The starting design is a nanobody (VHH) that sits against RelE, a bacterial addiction module toxin, using one face of its framework as well as its CDR loops. All the structures and binding outcomes here come from computation, and none has been measured.

Target sequence: MKVIRFLGDSLKCLRSFPEGARQDSGYQLDKVQRGEQPDDFKPMPSIGKGVEEIRIWDESGTFRIIYTARLADAVFVLHAFQKKTQATSRKDIDLAKFRYSELMKVFK

Starting nanobody: DVQLVESGGGLVQPGGSLRLSCAASGFISSIYMMGWFRQAPGKEREFIGAISWSGDSAYYAVSEKGRFTISRDNSKNTLYLQMNSLRPEDTAVYYCAAKTRLIIGGSVRFTHYWGQGTLVTVSS

Predicted structure:
């Protein structure tokens, strides 16, 4: 079972989700730690190789968790956020890209 | 497990209205949330809205606000999507979705279910 590491403020962001979305997100991340796929996800190659987005829906809206599990023996959560529009905002994508690039400096 | 069957799709003229239904069956006591999604040709599946088990409030994606209404009838275990002022860009396959929450041996399990979809075509 892989350890999980939250980059930047991603844990704070995840904990700020409404309860239903937070609990479902935690369950999906636990599946990834066990080597399973989330119930609903999308590859995000524009952010980096092996980066994926967990997709959560709730009565309060839709939420995303961007992570990679393809580096070392860990799950790295790059960003967690609520979508404000149908398209993921450039701000959220750029933050995930930045955190991925910083992470890659450690693993060269 | 849970089965979801959508119905009510079809051909409708621009400006028209259509009501979609989603009948839930199986282990429905575990359902705590239901919602509607759609997928137009060549596009990703997009969220329309969701409603909780209590049915006292619904969330809608901003783009669909004011034209679509989600409701449910617990006596029939049926979720509805009322669509008004339909436009050609509303043409899509519409999917019902449910989330279940179970407590087994002190652990909480979440499962997502999808229907097969119902086609809505808005064209003159």
């Amino acid at each position: 079972m892989k350890v999980i590491r939250f980059l930047g403020d991603s844990l704070k962001c995840l904990r700020s989700f409404p309860e239903g979305a937070r609990q479902d997100s935690g369950y999906q991340l636990d599946k990834v730690q066990r080597g399973e796929q989330p119930d609903d996800f999308k590859p995000m190659p524009s952010i980096g190789k092996g980066v994926e987005e967990i997709r959560i829906w709730d009565e309060s809206g839709t939420f995303r968790i961007i992570y990679t599990a393809r580096l070392a023996d860990a799950v790295f959560v790059l960003h967690a956020f609520q979508k404000k529009t149908q398209a993921t905002s450039r701000k959220d994508i750029d933050l995930a890209k930045f955190r991925y690039s910083e992470l890659m400096k450690v693993f060269k | 497990d849970v089965q979801l069957v959508e119905s009510g799709g079809g051909l409708v003229q621009p400006g028209g209205s259509l009501r979609l239904s989603c009948a839930a069956s199986g282990f429905i006591s575990s359902i705590y949330m239901m919602g509607w999604f759609r997928q137009a040709p060549g596009k990703e599946r997009e969220f329309i809205g969701a409603i909780s088990w209590s049915g006292d409030s619904a969330y809608y994606a901003v783009s669909e606000k004011g034209r679509f209404t989600i409701s449910r009838d617990n006596s029939k275990n049926t979720l509805y999507l009322q669509m008004n002022s339909l436009r050609p860009e509303d043409t899509a396959v519409y999917y019902c979705a449910a989330k279940t929450r179970l407590i087994i041996g002190g652990s909480v399990r979440f499962t997502h279910y999808w229907g097969q979809g119902t086609l809505v075509t808005v064209s003159s």

Numbering runs sequentially along each chain, with no antibody scheme. The target's Trp57, on a strand, is surrounded by the binder's Met33, Phe37, Phe47, Ala50, Ala97 and Lys99. CDR3 meets a target helix carrying Gln23, Asp24 and Tyr27, while CDR2 lies along the target's Glu59, Ser60 and Gly61. Framework Glu44 forms salt bridges with the target's Lys42 and Arg55.

## Design 1: Tyr32Lys

Swapping Tyr32 in CDR1 for lysine leaves the design about level with the start. The tyrosine only grazes the target's Gly20 and Asp24, and the lysine finds no lasting partner, so its charge appears to go unused.

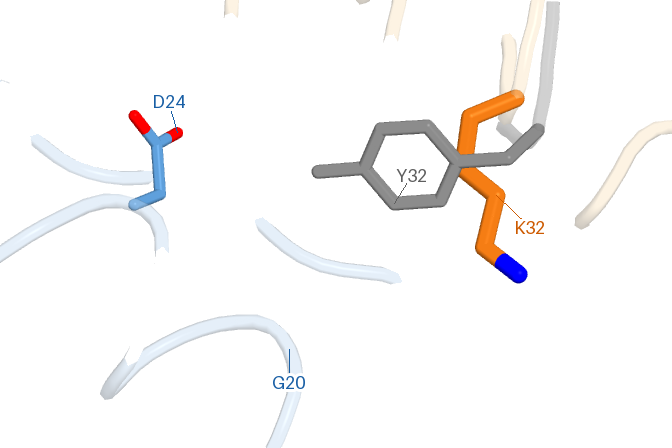
Tyr32Lys near the target's Gly20 and Asp24, with the old side chain gray, the new one orange and target residues blue. Throughout, dashed lines are the polar contacts of just the one model drawn; the text counts only contacts that most of the models share.

## Design 2: Ala98Ser

Ala98Ser, in CDR3, makes no real difference to the ranking. Both small side chains sit at the fringe of the target's Trp57. The salt bridge from binder Glu44 to target Arg55 disappears, which suggests it is dispensable.

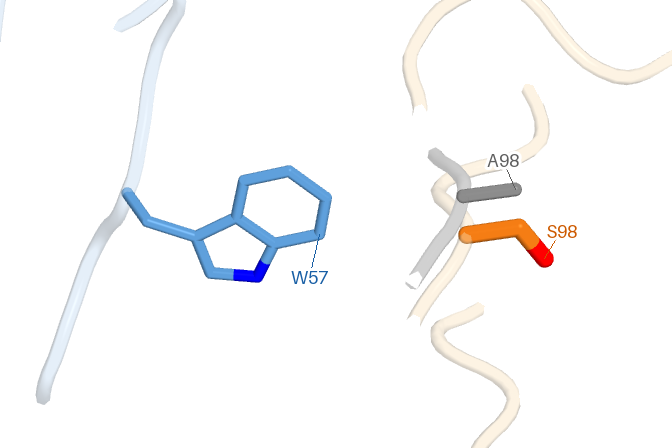
Ala98Ser beside the target's Trp57.

## Design 3: Phe110Tyr

With Phe110Tyr in CDR3, the design roughly ties the start. Phenylalanine rests against the target's Gln23, Asp24 and Tyr27. Tyrosine stays against Gln23 and Tyr27 and hydrogen-bonds to Gln23 but gives up Asp24, apparently an even trade.

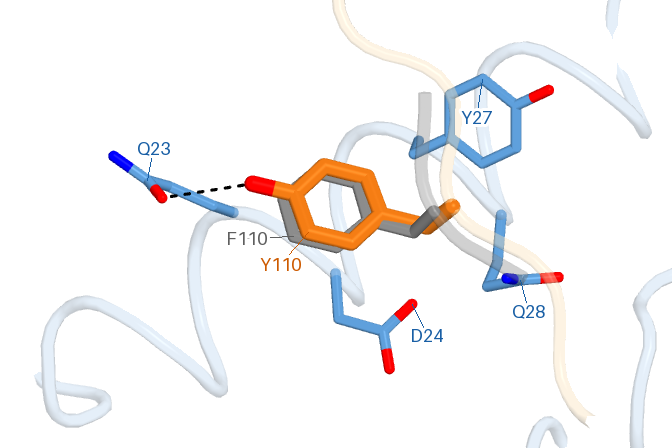
Phe110Tyr with the target's Gln23, Asp24, Tyr27 and Gln28.

## Design 4: Ala97Tyr

Ala97Tyr, at the base of CDR3, is neutral by the score. The larger side chain still meets the target's Trp57. Elsewhere, binder Tyr32 and Arg101 gain hydrogen bonds to target Asp58 and Gln23 respectively, while binder Glu44 loses its partners and Ala50 leaves Trp57. These gains and losses may cancel.

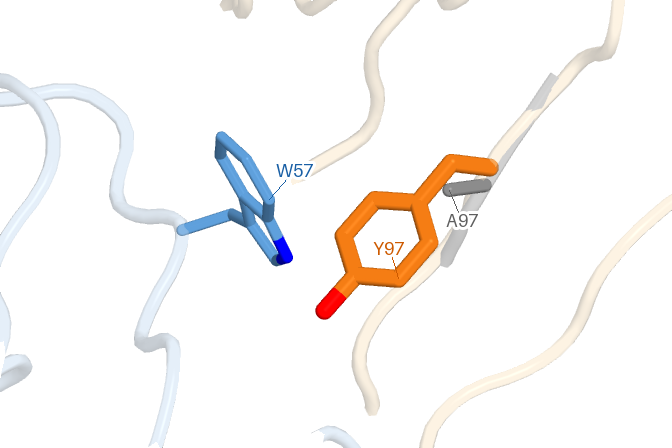
Ala97Tyr next to the target's Trp57.

## Design 5: Val108Ile

The CDR3 swap Val108Ile ranks alongside the start. Either residue only skims the target's Tyr27, so the extra carbon seems to have little to cover.

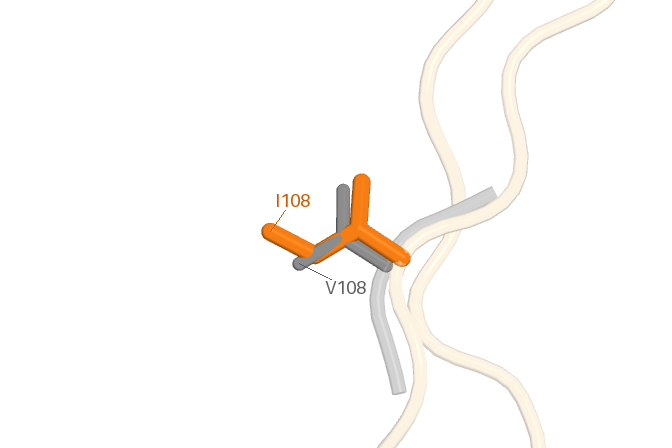
Val108Ile, with no target residue near enough to be drawn.

## Design 6: Phe110Asn

Phe110Asn is inferior to the start by the score. The ring that lay across the target helix is gone, and the variant cannot be placed reliably. Since tyrosine is tolerated here, the likely need is a broad aromatic surface, which a small polar amide cannot supply.

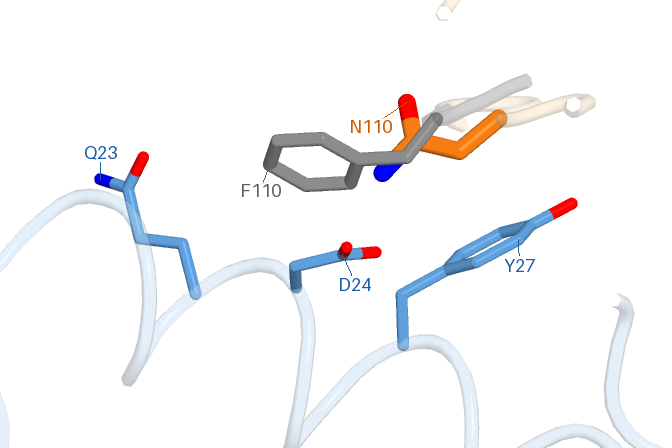
Phe110Asn with the target's Gln23, Asp24 and Tyr27.

## Design 7: His112Asn

His112Asn, late in CDR3, ranks higher than the start and becomes the running best. Histidine hydrogen-bonds to the target's Asp24 and leans on Asp39, whereas asparagine hydrogen-bonds to the target's Trp57. A polar bond to this already enclosed tryptophan may be worth more than the old contacts, even though binder Met33 also slips off target Glu59. The following designs carry Asn112.

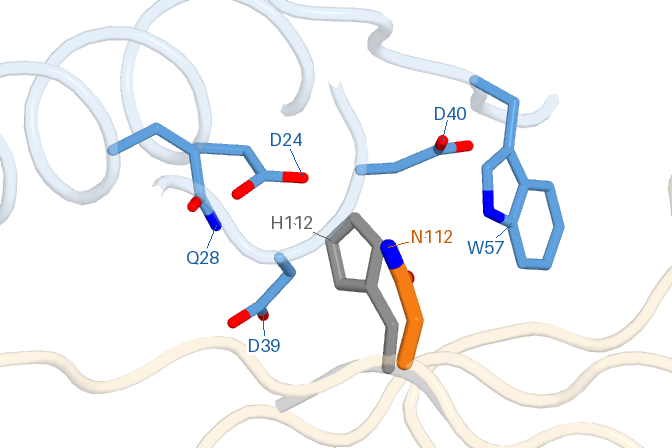
His112Asn among the target's Asp24, Gln28, Asp39, Asp40 and Trp57.

## Design 8: Arg101Ser

Arg101Ser in CDR3 ranks far lower than the running best. Arginine only brushes the target's Gln23, serine makes no consistent contact, and binder Met33 regains target Glu59. These changes do not explain so large a drop. One possibility is that the positive charge helps near this acidic part of the target.

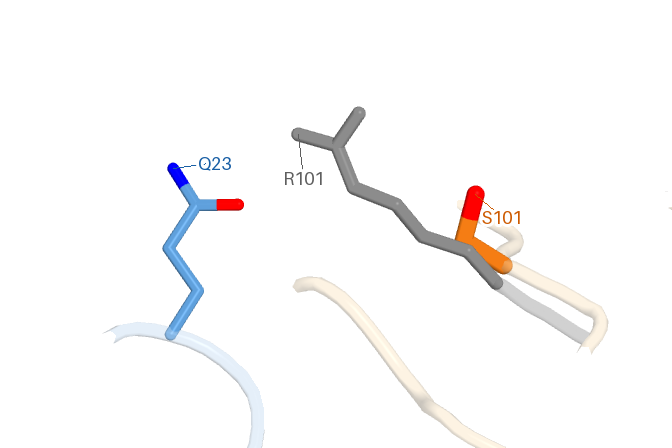
Arg101Ser near the target's Gln23.

## Design 9: Thr111Tyr

The CDR3 swap Thr111Tyr is far inferior by the score. Threonine makes only glancing contact with the target's Asp39, and the tyrosine variant has no trustworthy modelled placement. The ring may be too bulky here, or the loop may rely on threonine for its shape.

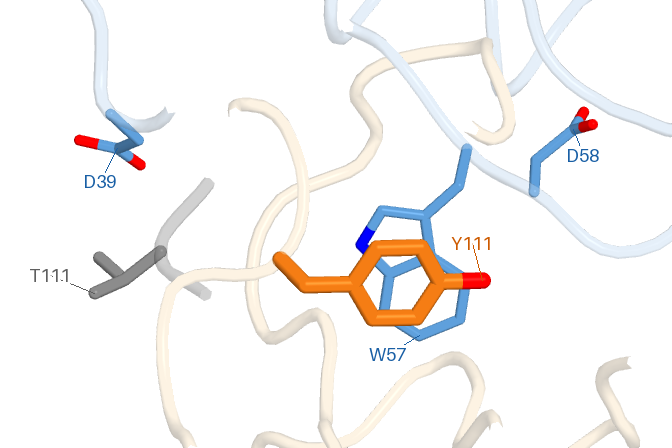
Thr111Tyr laid onto the earlier design's pose, with the target's Asp39, Trp57 and Asp58.

## Design 10: Met34Trp

Met34Trp in CDR1 comes out about even with the running best. Neither residue has much contact with the target's Trp57, and this position usually points into the nanobody's core. Binder Met33 and Ser52 gain contacts with target Glu59, perhaps offsetting the lost hydrogen bond from binder Lys99 to the Trp57 backbone.

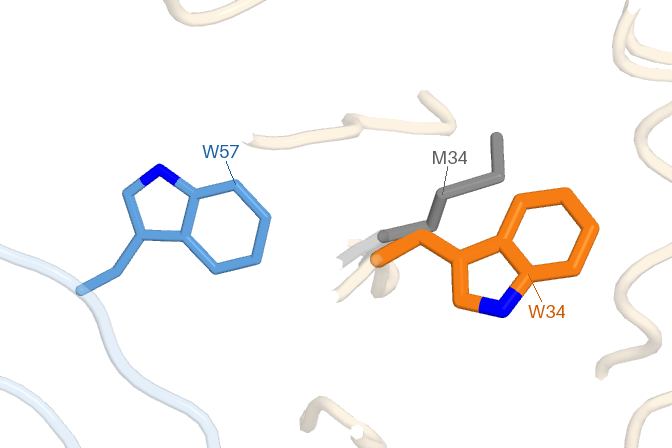
Met34Trp with the target's Trp57.

## Design 11: Tyr32Arg

Tyr32Arg leaves the ranking essentially unchanged. Where tyrosine just reaches the target's Gly20, arginine forms a salt bridge with Asp58, but binder Ser52 loses its hydrogen bond to target Glu59. A charge pair at the edge of an interface competes with water, which may also limit its value.

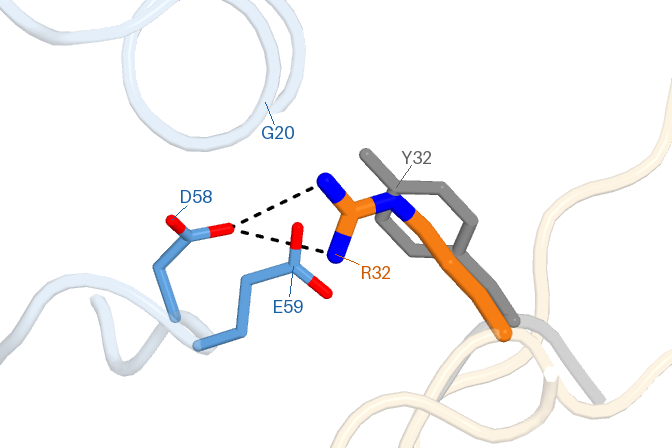
Tyr32Arg near the target's Gly20, Asp58 and Glu59.

## Design 12: Arg109Phe

Arg109Phe in CDR3 drops the design far below the running best. Both side chains lie against the target's Tyr27, so the contacts offer no explanation. As with Arg101Ser, CDR3 loses a positive charge, which could be the common cause.

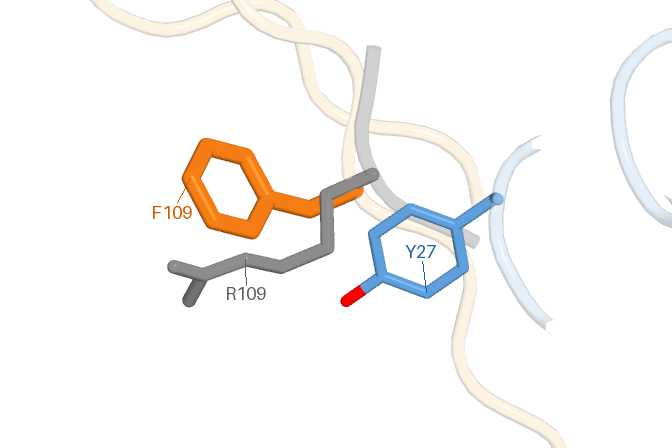
Arg109Phe beside the target's Tyr27.

## Design 13: Lys99His

By the score, Lys99His in CDR3 is far inferior. Lysine links the target's helix and strand: it forms a salt bridge with Asp24, hydrogen-bonds to the Trp57 backbone and lies against both residues. The histidine variant yields no dependable arrangement of the complex. Being shorter and mostly uncharged, histidine probably cannot make the same link.

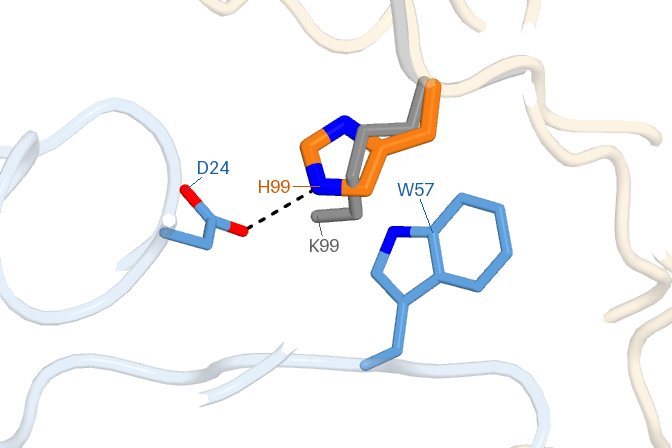
Lys99His with the target's Asp24 and Trp57.

## Design 14: Ser57Ala

Changing the binder's own Ser57, in CDR2, to alanine has no appreciable effect on rank. Neither side chain holds a contact with the target, so the hydroxyl seems unimportant to the interface.

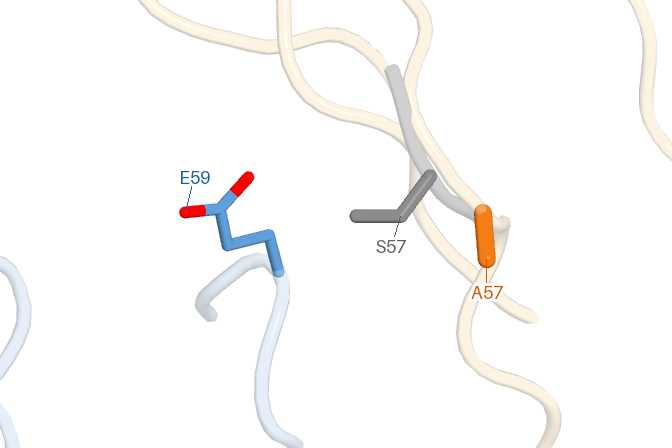
The binder's Ser57Ala near the target's Glu59.

## Design 15: Gly35Val

Gly35Val, at the end of CDR1, ranks far lower. Glycine lies just within reach of the target's Trp57, and with valine the binder's placement becomes uncertain. The absence of a side chain plausibly leaves room for the tryptophan ring, and a branched residue would intrude on that space.

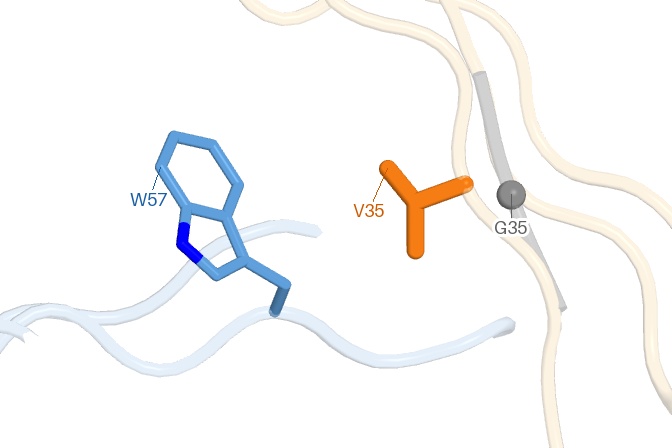
Gly35Val next to the target's Trp57.

## Design 16: Ala50Glu

Ala50Glu in CDR2 is inferior to the running best. Alanine simply touches the target's Trp57. Glutamate keeps that contact, reaches target Glu59, and hydrogen-bonds to Trp57 and the Ser60 backbone. Meanwhile, binder Ser52 and Tyr59 lose contacts with Glu59, and binder Phe110 leaves target Tyr27. Those losses, along with placing one acid beside another, may outweigh the new bonds.

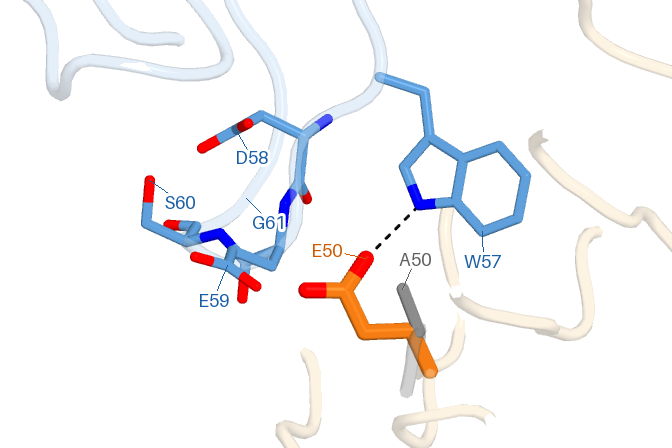
Ala50Glu with the target's Trp57 through Gly61.

## Design 17: Met33Ala

Met33Ala in CDR1 is superior by the score and joins Asn112 in the running best. Methionine lies against the target's Trp57 and Asp58, while alanine touches Glu59 instead. Binder Ala50 and Ser52 now sit against Glu59 too, and Lys99 against Asp58, although Glu59 loses its Ser52 hydrogen bond and its contact with binder Tyr59. Removing bulk may let this stretch of the target settle closer.

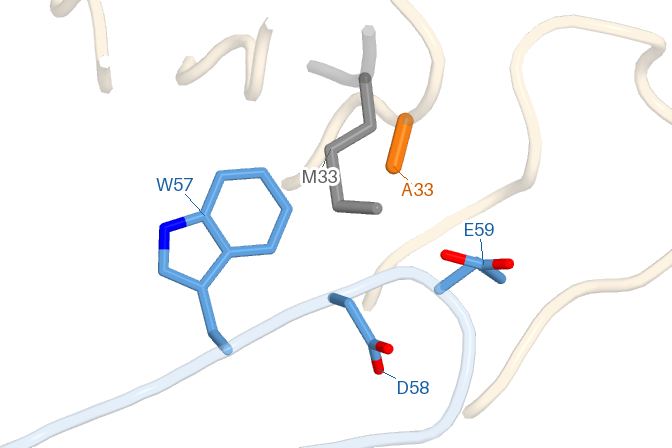
Met33Ala with the target's Trp57, Asp58 and Glu59.

## Design 18: Met34Leu

Adding Met34Leu ranks the design higher again, and the swap is kept. Leucine, like methionine, has only marginal contact with the target's Trp57, so the effect is probably indirect. Binder Tyr32 and Ala33 come to rest on target Asp58, while Ala33 and Ala50 leave target Glu59 and binder Phe47 leaves target Gly61. Tryptophan was neutral here in an earlier background, so leucine's particular shape may help position CDR1.

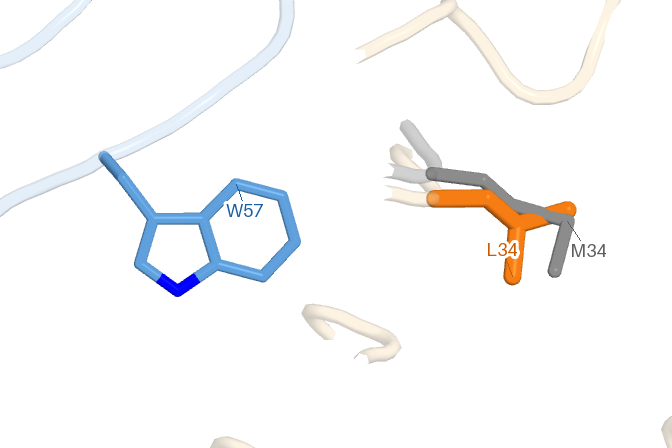
Met34Leu near the target's Trp57.

## Design 19: Ala33Met

Ala33Met, which restores methionine with Leu34 now present, ranks lower and is not kept. Alanine touches the target's Asp58, whereas methionine spans Trp57, Asp58 and Glu59. Binder Arg45 gains a backbone hydrogen bond with target Arg55 and binder Tyr59 returns to Glu59, but binder Tyr32 and Ser52 come away from Asp58 and Glu59 respectively. Alanine thus outranks methionine with either neighbour, suggesting that a close fit matters more here than a long reach.

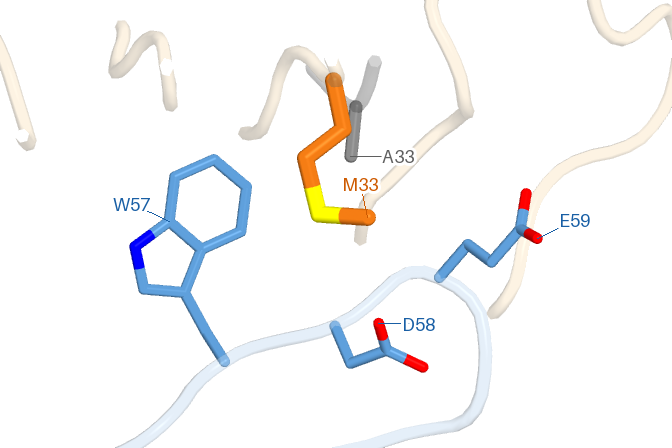
Ala33Met with the target's Trp57, Asp58 and Glu59.

## What the predictions favor

The best design overall combines Met33Ala, Met34Leu and His112Asn. It ranks far higher than the start, and its interface is predicted with confidence.

Final nanobody: DVQLVESGGGLVQPGGSLRLSCAASGFISSIYALGWFRQAPGKEREFIGAISWSGDSAYYAVSEKGRFTISRDNSKNTLYLQMNSLRPEDTAVYYCAAKTRLIIGGSVRFTNYWGQGTLVTVSS

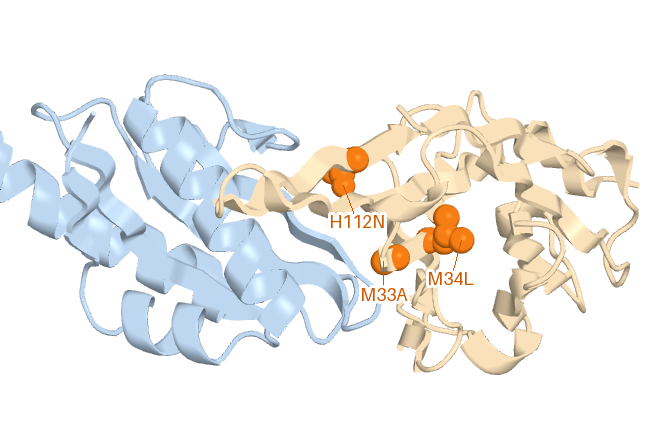
The whole final complex, with the target pale blue, the binder pale orange and the side chains that differ from the start as orange spheres.

The predictions favor a binder that encloses the target's Trp57, using aromatic Phe37 and Phe47, small Ala50, open space at Gly35 and a hydrogen bond from Asn112. Position 97 also lines this pocket and accepts alanine or tyrosine. Against the target helix, they favor the binder's long, positive Lys99 for its salt bridge to Asp24, an aromatic ring at 110 and arginine at 109. In CDR1 they prefer alanine at 33 and leucine at 34, with Tyr32 modelled as hydrogen-bonding to the target's Asp58.

The binder swaps to avoid, by the same predictions, are those that add bulk at 33, 35 or 111, put an acid at 50, remove the ring at 110, or take the positive residues from 99, 101 or 109. Positions 32, 57, 98 and 108 tolerate the swaps tried, without gain. Light contact alone does not make a position safe to change, since Gly35, Arg101 and Thr111 hardly meet the target, yet the swap tried at each carries a large predicted cost.